Design review of a nanobody against human FAM3C

The target is human protein FAM3C: QVFEIKMDASLGNLFARSALDTAARSTKPPRYKCGISKACPEKHFAFKMASGAANVVGPKICLEDNVLMSGVKNNVGRGINVALANGKTGEVLDTKYFDMWGGDVAPFIEFLKAIQDGTIVLMGTYDDGATKLNDEARRLIADLGSTSITNLGFRDNWVFCGGKGIKTKSPFEQHIKNNKDTNKYEGWPEVVEMEGCIPQKQD

The starting nanobody, numbered sequentially along its chain, is: QWQLVESGGGLVQAGGSLRLSCTASGFTVSKHPMGWYRQTAGNEREWVAFILRRGDTIYADSVKGRFTISRDNAKNTVYLQMNSLKPEDTAVYYCAAYDADTYKLSWGQGTPVTVSS

All structures and binding effects described here are computed, so however plausible they look, they are predictions and not measurements.

Introduced into the binder, D99H and A100P give a predicted affinity that is about conserved, and the starting design remains the template for further substitutions. Neither CDR3 position holds a steady contact with the target, before or after. Nearby, binder Y98 loses its hydrogen bond to the backbone of target N55, while it and binder Y103 gain some packing.

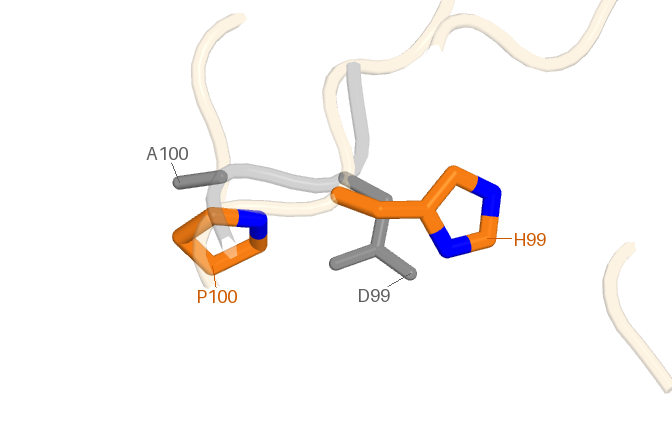
D99H and A100P, with old side chains in gray and new ones in orange; target residues, blue in close-ups, are too distant to appear here. In every panel, a dashed line is a polar contact in that particular model; only those that persist from model to model count as bonds in the text.

Assuming the binder acquires L52Y, the complex is predicted to be less stable, and the template is unchanged. In CDR2, L52 rests against target V56, a small hydrophobic side chain on a loop. The mutant cannot be placed reliably on the target, so it is only an inference that the tyrosine ring is too bulky for this spot.

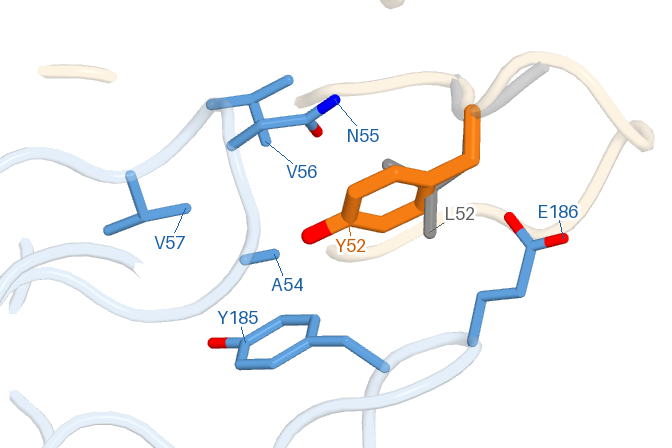
L52Y, with the old binder laid onto the new pose, near target V56, V57, Y185 and E186.

The model says L52M with D99H slightly strengthens the interface, and this mutant becomes the template. Methionine, flexible and nonpolar, keeps the contact that leucine makes with target V56, while binder H99 finds no steady partner. The contacts do not reveal which substitution supplies the small gain.

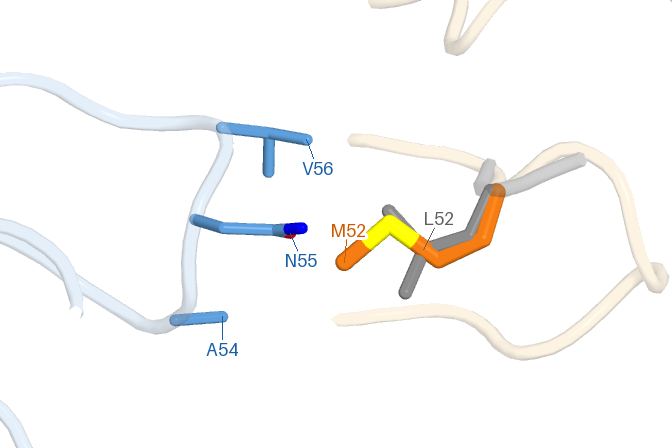
L52M beside target A54, N55 and V56.

With I58F and K104S on the binder, predicted affinity roughly matches the template's, and neither is kept. Phenylalanine lies against target Y185 as isoleucine does, and binder W47 and F50 now reach that ring too. Serine still touches target N74 but lacks lysine's hydrogen bond to its backbone. Added packing may offset this and other lost contacts.

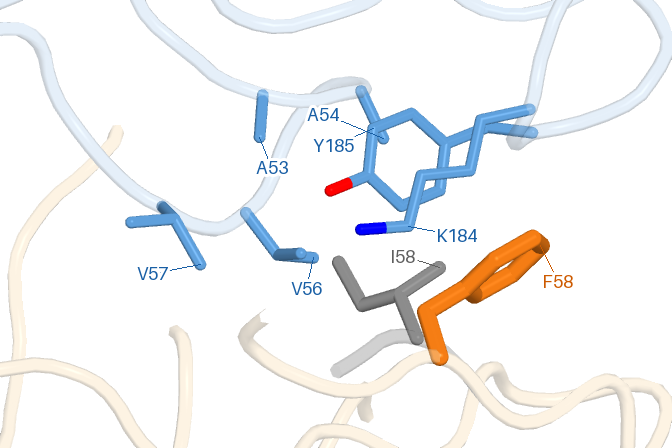
I58F among target V56, V57, K184 and Y185.

Introduced alone, A100P leaves the computed affinity about where it is and is not carried forward. Neither alanine nor proline engages the target steadily, and CDR3 appears to accept the more rigid backbone without benefiting from it.

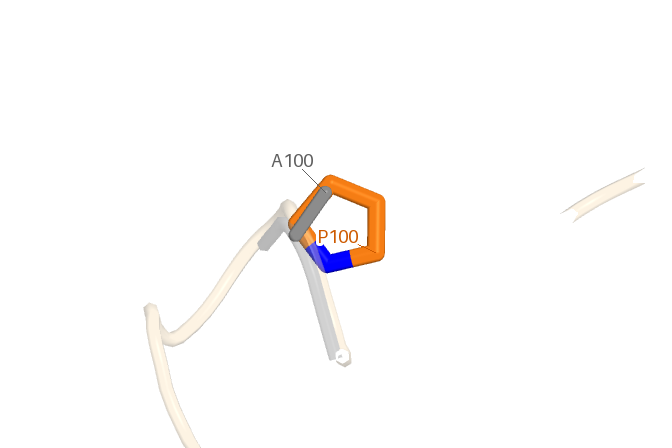
A100P, with no target residue near enough to draw.

If the binder acquires Y103N, the complex is expected to be less stable, so tyrosine stays. Binder Y103, in CDR3, lies against target R78 and Y126 and hydrogen-bonds to target D127. The much shorter asparagine gives up these contacts and touches only target G77, and binder Y98 also loses its hold on target N55. This patch seems to need the reach and broad face of a ring.

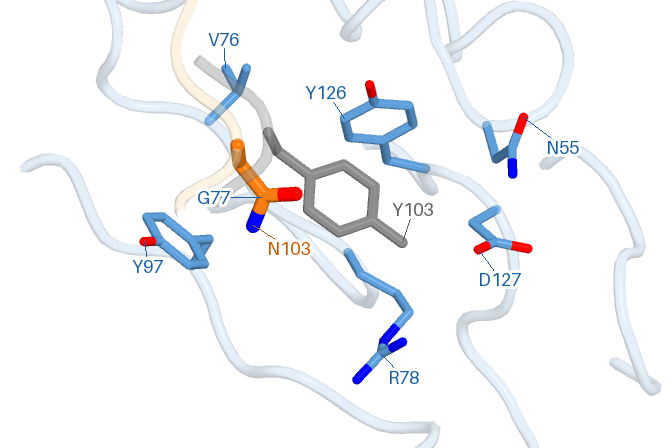
Y103N with target N55, G77, R78, Y126 and D127.

According to the model, K104L weakens the interface, and the template keeps its lysine. Binder K104 leans on target N74 and hydrogen-bonds to its backbone, which a leucine side chain cannot do. The mutant has no dependable pose to inspect. Since serine also loses that bond and is tolerated alongside I58F, the trouble may be a branched hydrophobic group in a polar setting.

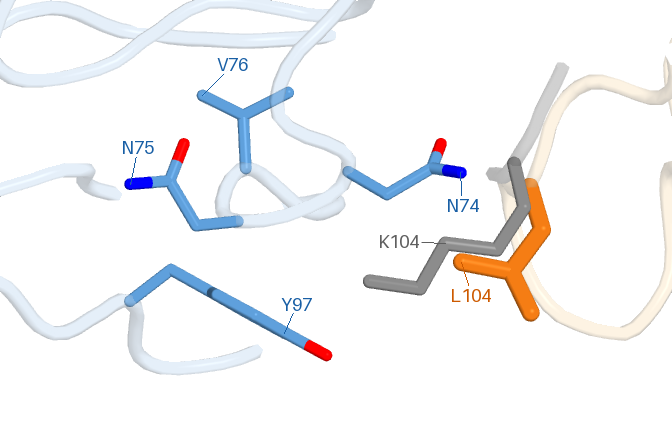
K104L near target N74, N75, V76 and Y97.

For the M52W mutant, predicted affinity falls below the template's, and methionine stays. Binder M52 sits against target V56, whereas with tryptophan the binding arrangement is uncertain. Together with L52Y, this suggests that position 52 has little room for a large aromatic side chain.

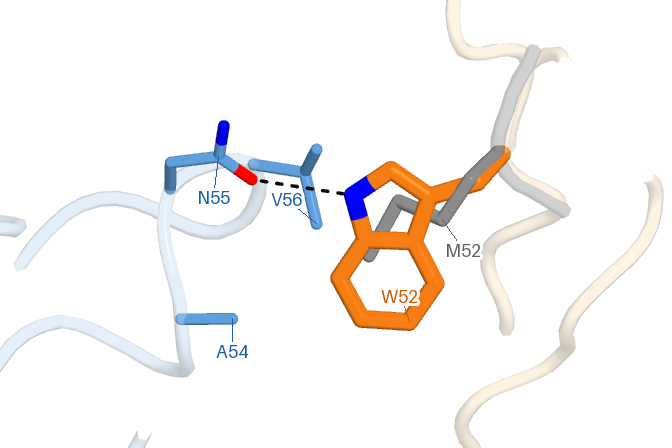
M52W beside target A54, N55 and V56.

Introduced together, F50I, M52V and Y98I give a greatly improved predicted affinity, and all three enter the template. Each puts a smaller side chain next to target V56. Binder I50 keeps the packing on target V56 and V57, while V52 and I98 only graze V56, and the old tyrosine's hydrogen bonds to target N55 and Y126 disappear. Elsewhere, binder R54 gains a salt bridge to target E186, and binder Y103 reaches target N55. Relief of crowding around V56 is a plausible explanation, but no single substitution can take the credit.

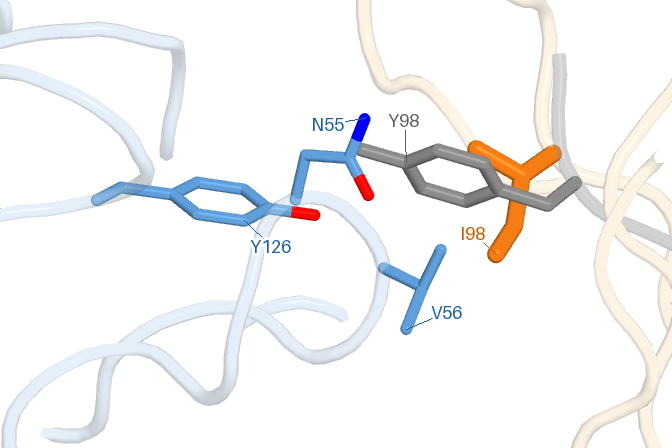
Y98I with target N55, V56 and Y126.

Should the binder acquire I50V and L105E, the modelled complex is far less stable, and both are discarded. In the template, I50 covers target V56 and V57, and L105 touches target G71 while its backbone hydrogen-bonds to target N74. The mutant yields no trustworthy pose. Valine may cover too little, or glutamate may bury an unpaired charge, and the two effects cannot be separated.

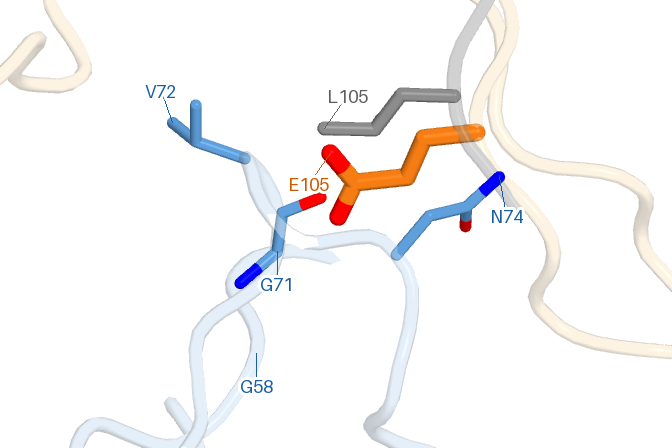
L105E near target G58, G71, V72 and N74.

The model says D56S with A100P leaves the interface about as strong as before, so the template stands. Serine removes the binder's negative charge from beside target E186, and proline again has no steady partner. Easing that repulsion might be expected to help, but the salt bridge from binder R54 to E186 is lost too, while another forms between binder E46 and target K60.

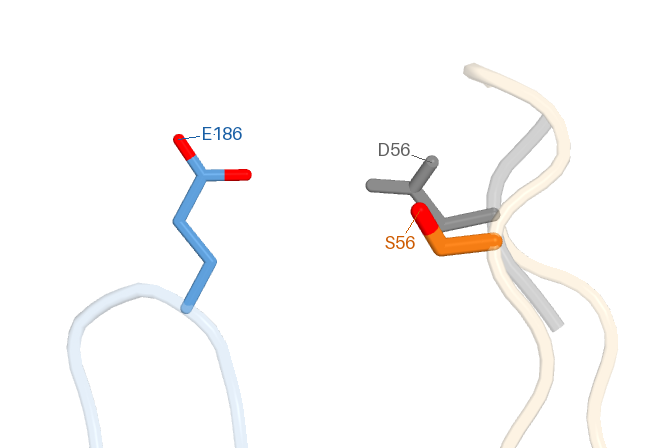
D56S beside target E186.

With I98W, Y103W and K104Q on the binder, computed affinity drops far below the template's, and none is kept. Binder W98 presses on target V56 and hydrogen-bonds to its backbone, while binder P33 loses touch with that valine. Binder W103 retains the ring's packing but not the hydrogen bond to target D127, and binder Q104 lacks lysine's bonds to target N74 and Y97. Renewed crowding and lost polar contacts could both contribute.

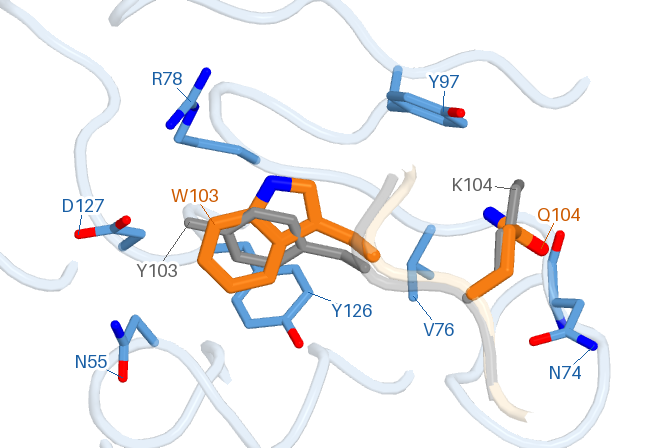
Y103W and K104Q with target N55, N74, R78, Y97, Y126 and D127.

Placed in the binder, Y103D gives a severely compromised predicted affinity and is dropped. The template's tyrosine spans target N55, R78 and Y126 and bonds to D127. No reliable pose emerges for the mutant, but aspartate offers no ring and would probably bring a negative charge close to target D127.

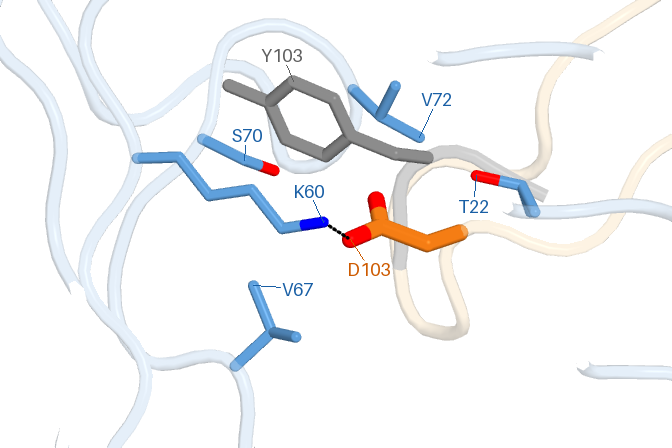
Y103D, with the old binder laid onto the new pose, and target T22, K60, V67, S70 and V72.

Assuming the binder takes the reversion H99D, the complex is predicted to be far less stable, so histidine stays. The contacts do not explain this, since H99 has no steady target partner and the mutant's placement is uncertain. Aspartate is tolerated in the starting design, so its effect may depend on the surrounding substitutions, perhaps through the shape of CDR3.

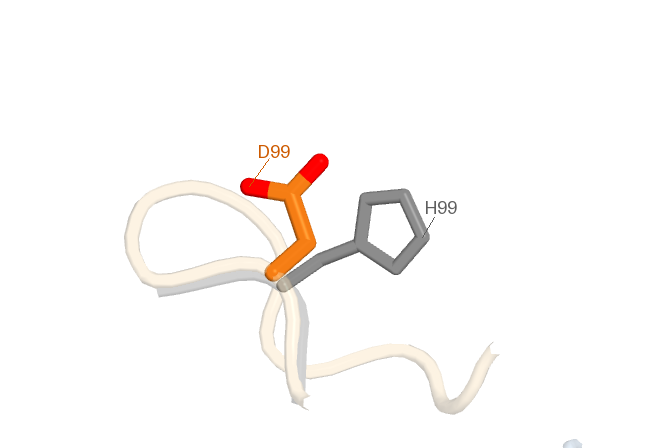
H99D, with the old binder laid onto the new pose and no target residue near enough to draw.

In the model, V52I with Y103Q weakens the interface, and the template is retained. Isoleucine makes fuller contact with target V56. Glutamine hydrogen-bonds to the backbones of target N55 and R78 and still touches Y126, but loses the bond to D127 and much of the ring's packing. The other mutants at 103 make glutamine the likelier cause, though this pair does not isolate it.

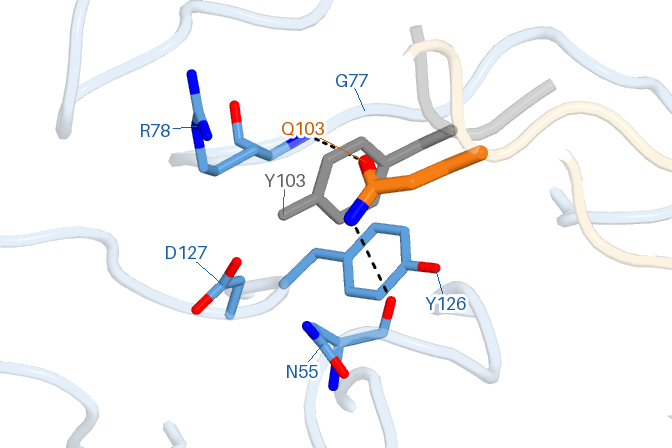
Y103Q with target N55, G77, R78, Y126 and D127.

For the I98Q mutant, predicted affinity rises above the template's, and it becomes the new template. Where isoleucine only brushes target V56, glutamine hydrogen-bonds to the backbone of target N55 and to target Y126. These are the partners of the original Y98, so glutamine appears to recover tyrosine's polar contacts with less bulk.

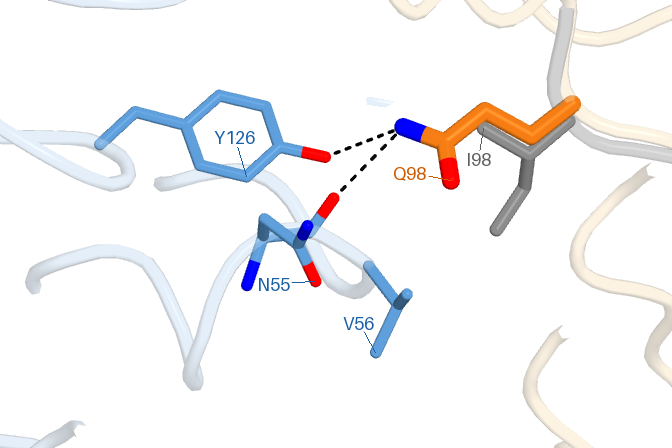
I98Q with target N55, V56 and Y126.

Introduced into this template, the reversion I50F gives an essentially conserved predicted affinity, and isoleucine stays. Both side chains cover target V56 and V57. With V52 and Q98 in the binder, either hydrophobic shape seems to fit, which argues against assigning the earlier large gain to F50I alone.

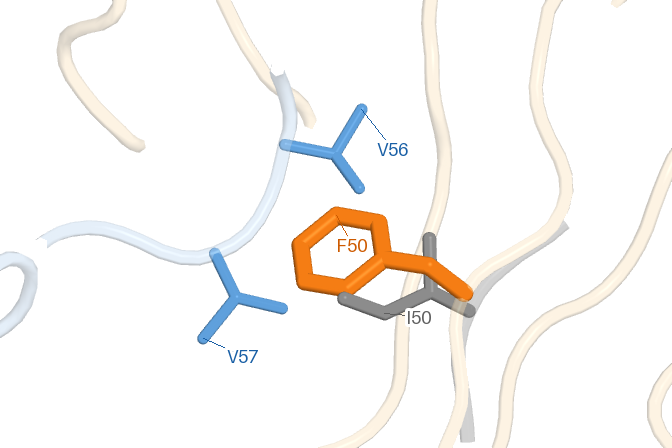
I50F against target V56 and V57.

If the binder acquires L105H, the complex is expected to be far less stable, and leucine is kept. The hydrogen bond from this position's backbone to target N74 survives, so the contacts do not account for the size of the loss. One possibility is that a polar ring sits poorly beside the target helix at G71.

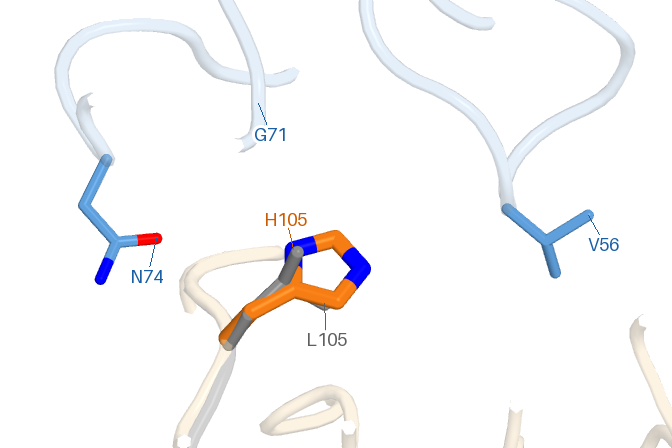
L105H near target V56, G71 and N74.

The model says I58L, A100P and Y103F together weaken the interface, and none is adopted. Leucine preserves the contact with target Y185, and proline still has no steady partner. Phenylalanine lies against target N55, R78 and Y126 but has no hydroxyl to bond with D127. In the binder framework, E44 also loses its contacts with target K60, S70 and V72. The missing hydroxyl is a reasonable suspect, though it is not tested alone.

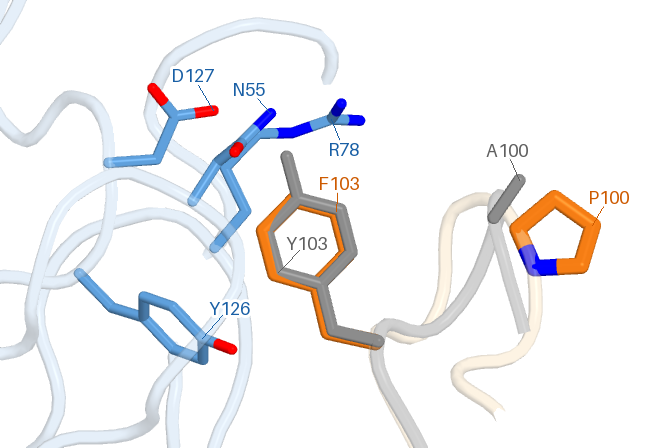
Y103F and A100P, with target N55, R78, Y126 and D127.

The best design carries F50I, L52V, Y98Q and D99H, and is predicted to bind far better than the start, with a confidently modelled interface: QWQLVESGGGLVQAGGSLRLSCTASGFTVSKHPMGWYRQTAGNEREWVAIIVRRGDTIYADSVKGRFTISRDNAKNTVYLQMNSLKPEDTAVYYCAAQHADTYKLSWGQGTPVTVSS

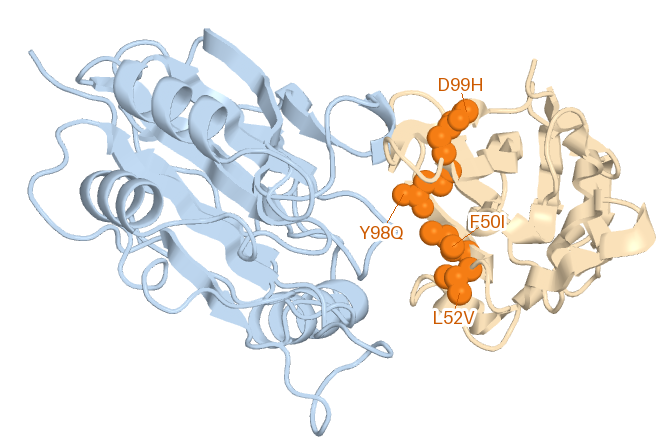
The whole final complex, with the target in pale blue, the binder in pale orange and side chains that differ from the start as orange spheres.

The predictions favor a binder that surrounds target V56 and V57 with hydrophobic side chains without crowding them. Binder P33 and W47 contribute here, along with isoleucine or phenylalanine at 50 and a modest nonpolar residue such as valine at 52. In CDR3, they favor glutamine at 98 to bond with target N55 and Y126, and tyrosine at 103 to combine broad packing with a hydrogen bond to target D127. They also favor keeping binder K104 and L105 beside target N74, and binder H99 despite its lack of a steady contact. Binder I58 covers target Y185, while the framework residues Y37, E44, R45 and W107, none of them varied, gather around target V72, with E44 also engaging target K60 and S70.

The predictions disfavor large aromatics at binder position 52, leucine at 104, histidine at 105 and a return to aspartate at 99 once the neighboring positions have changed. Every mutant that replaces Y103 fares worse, and tryptophan at 98 and glutamate at 105 are suspect, though each appears only in combination.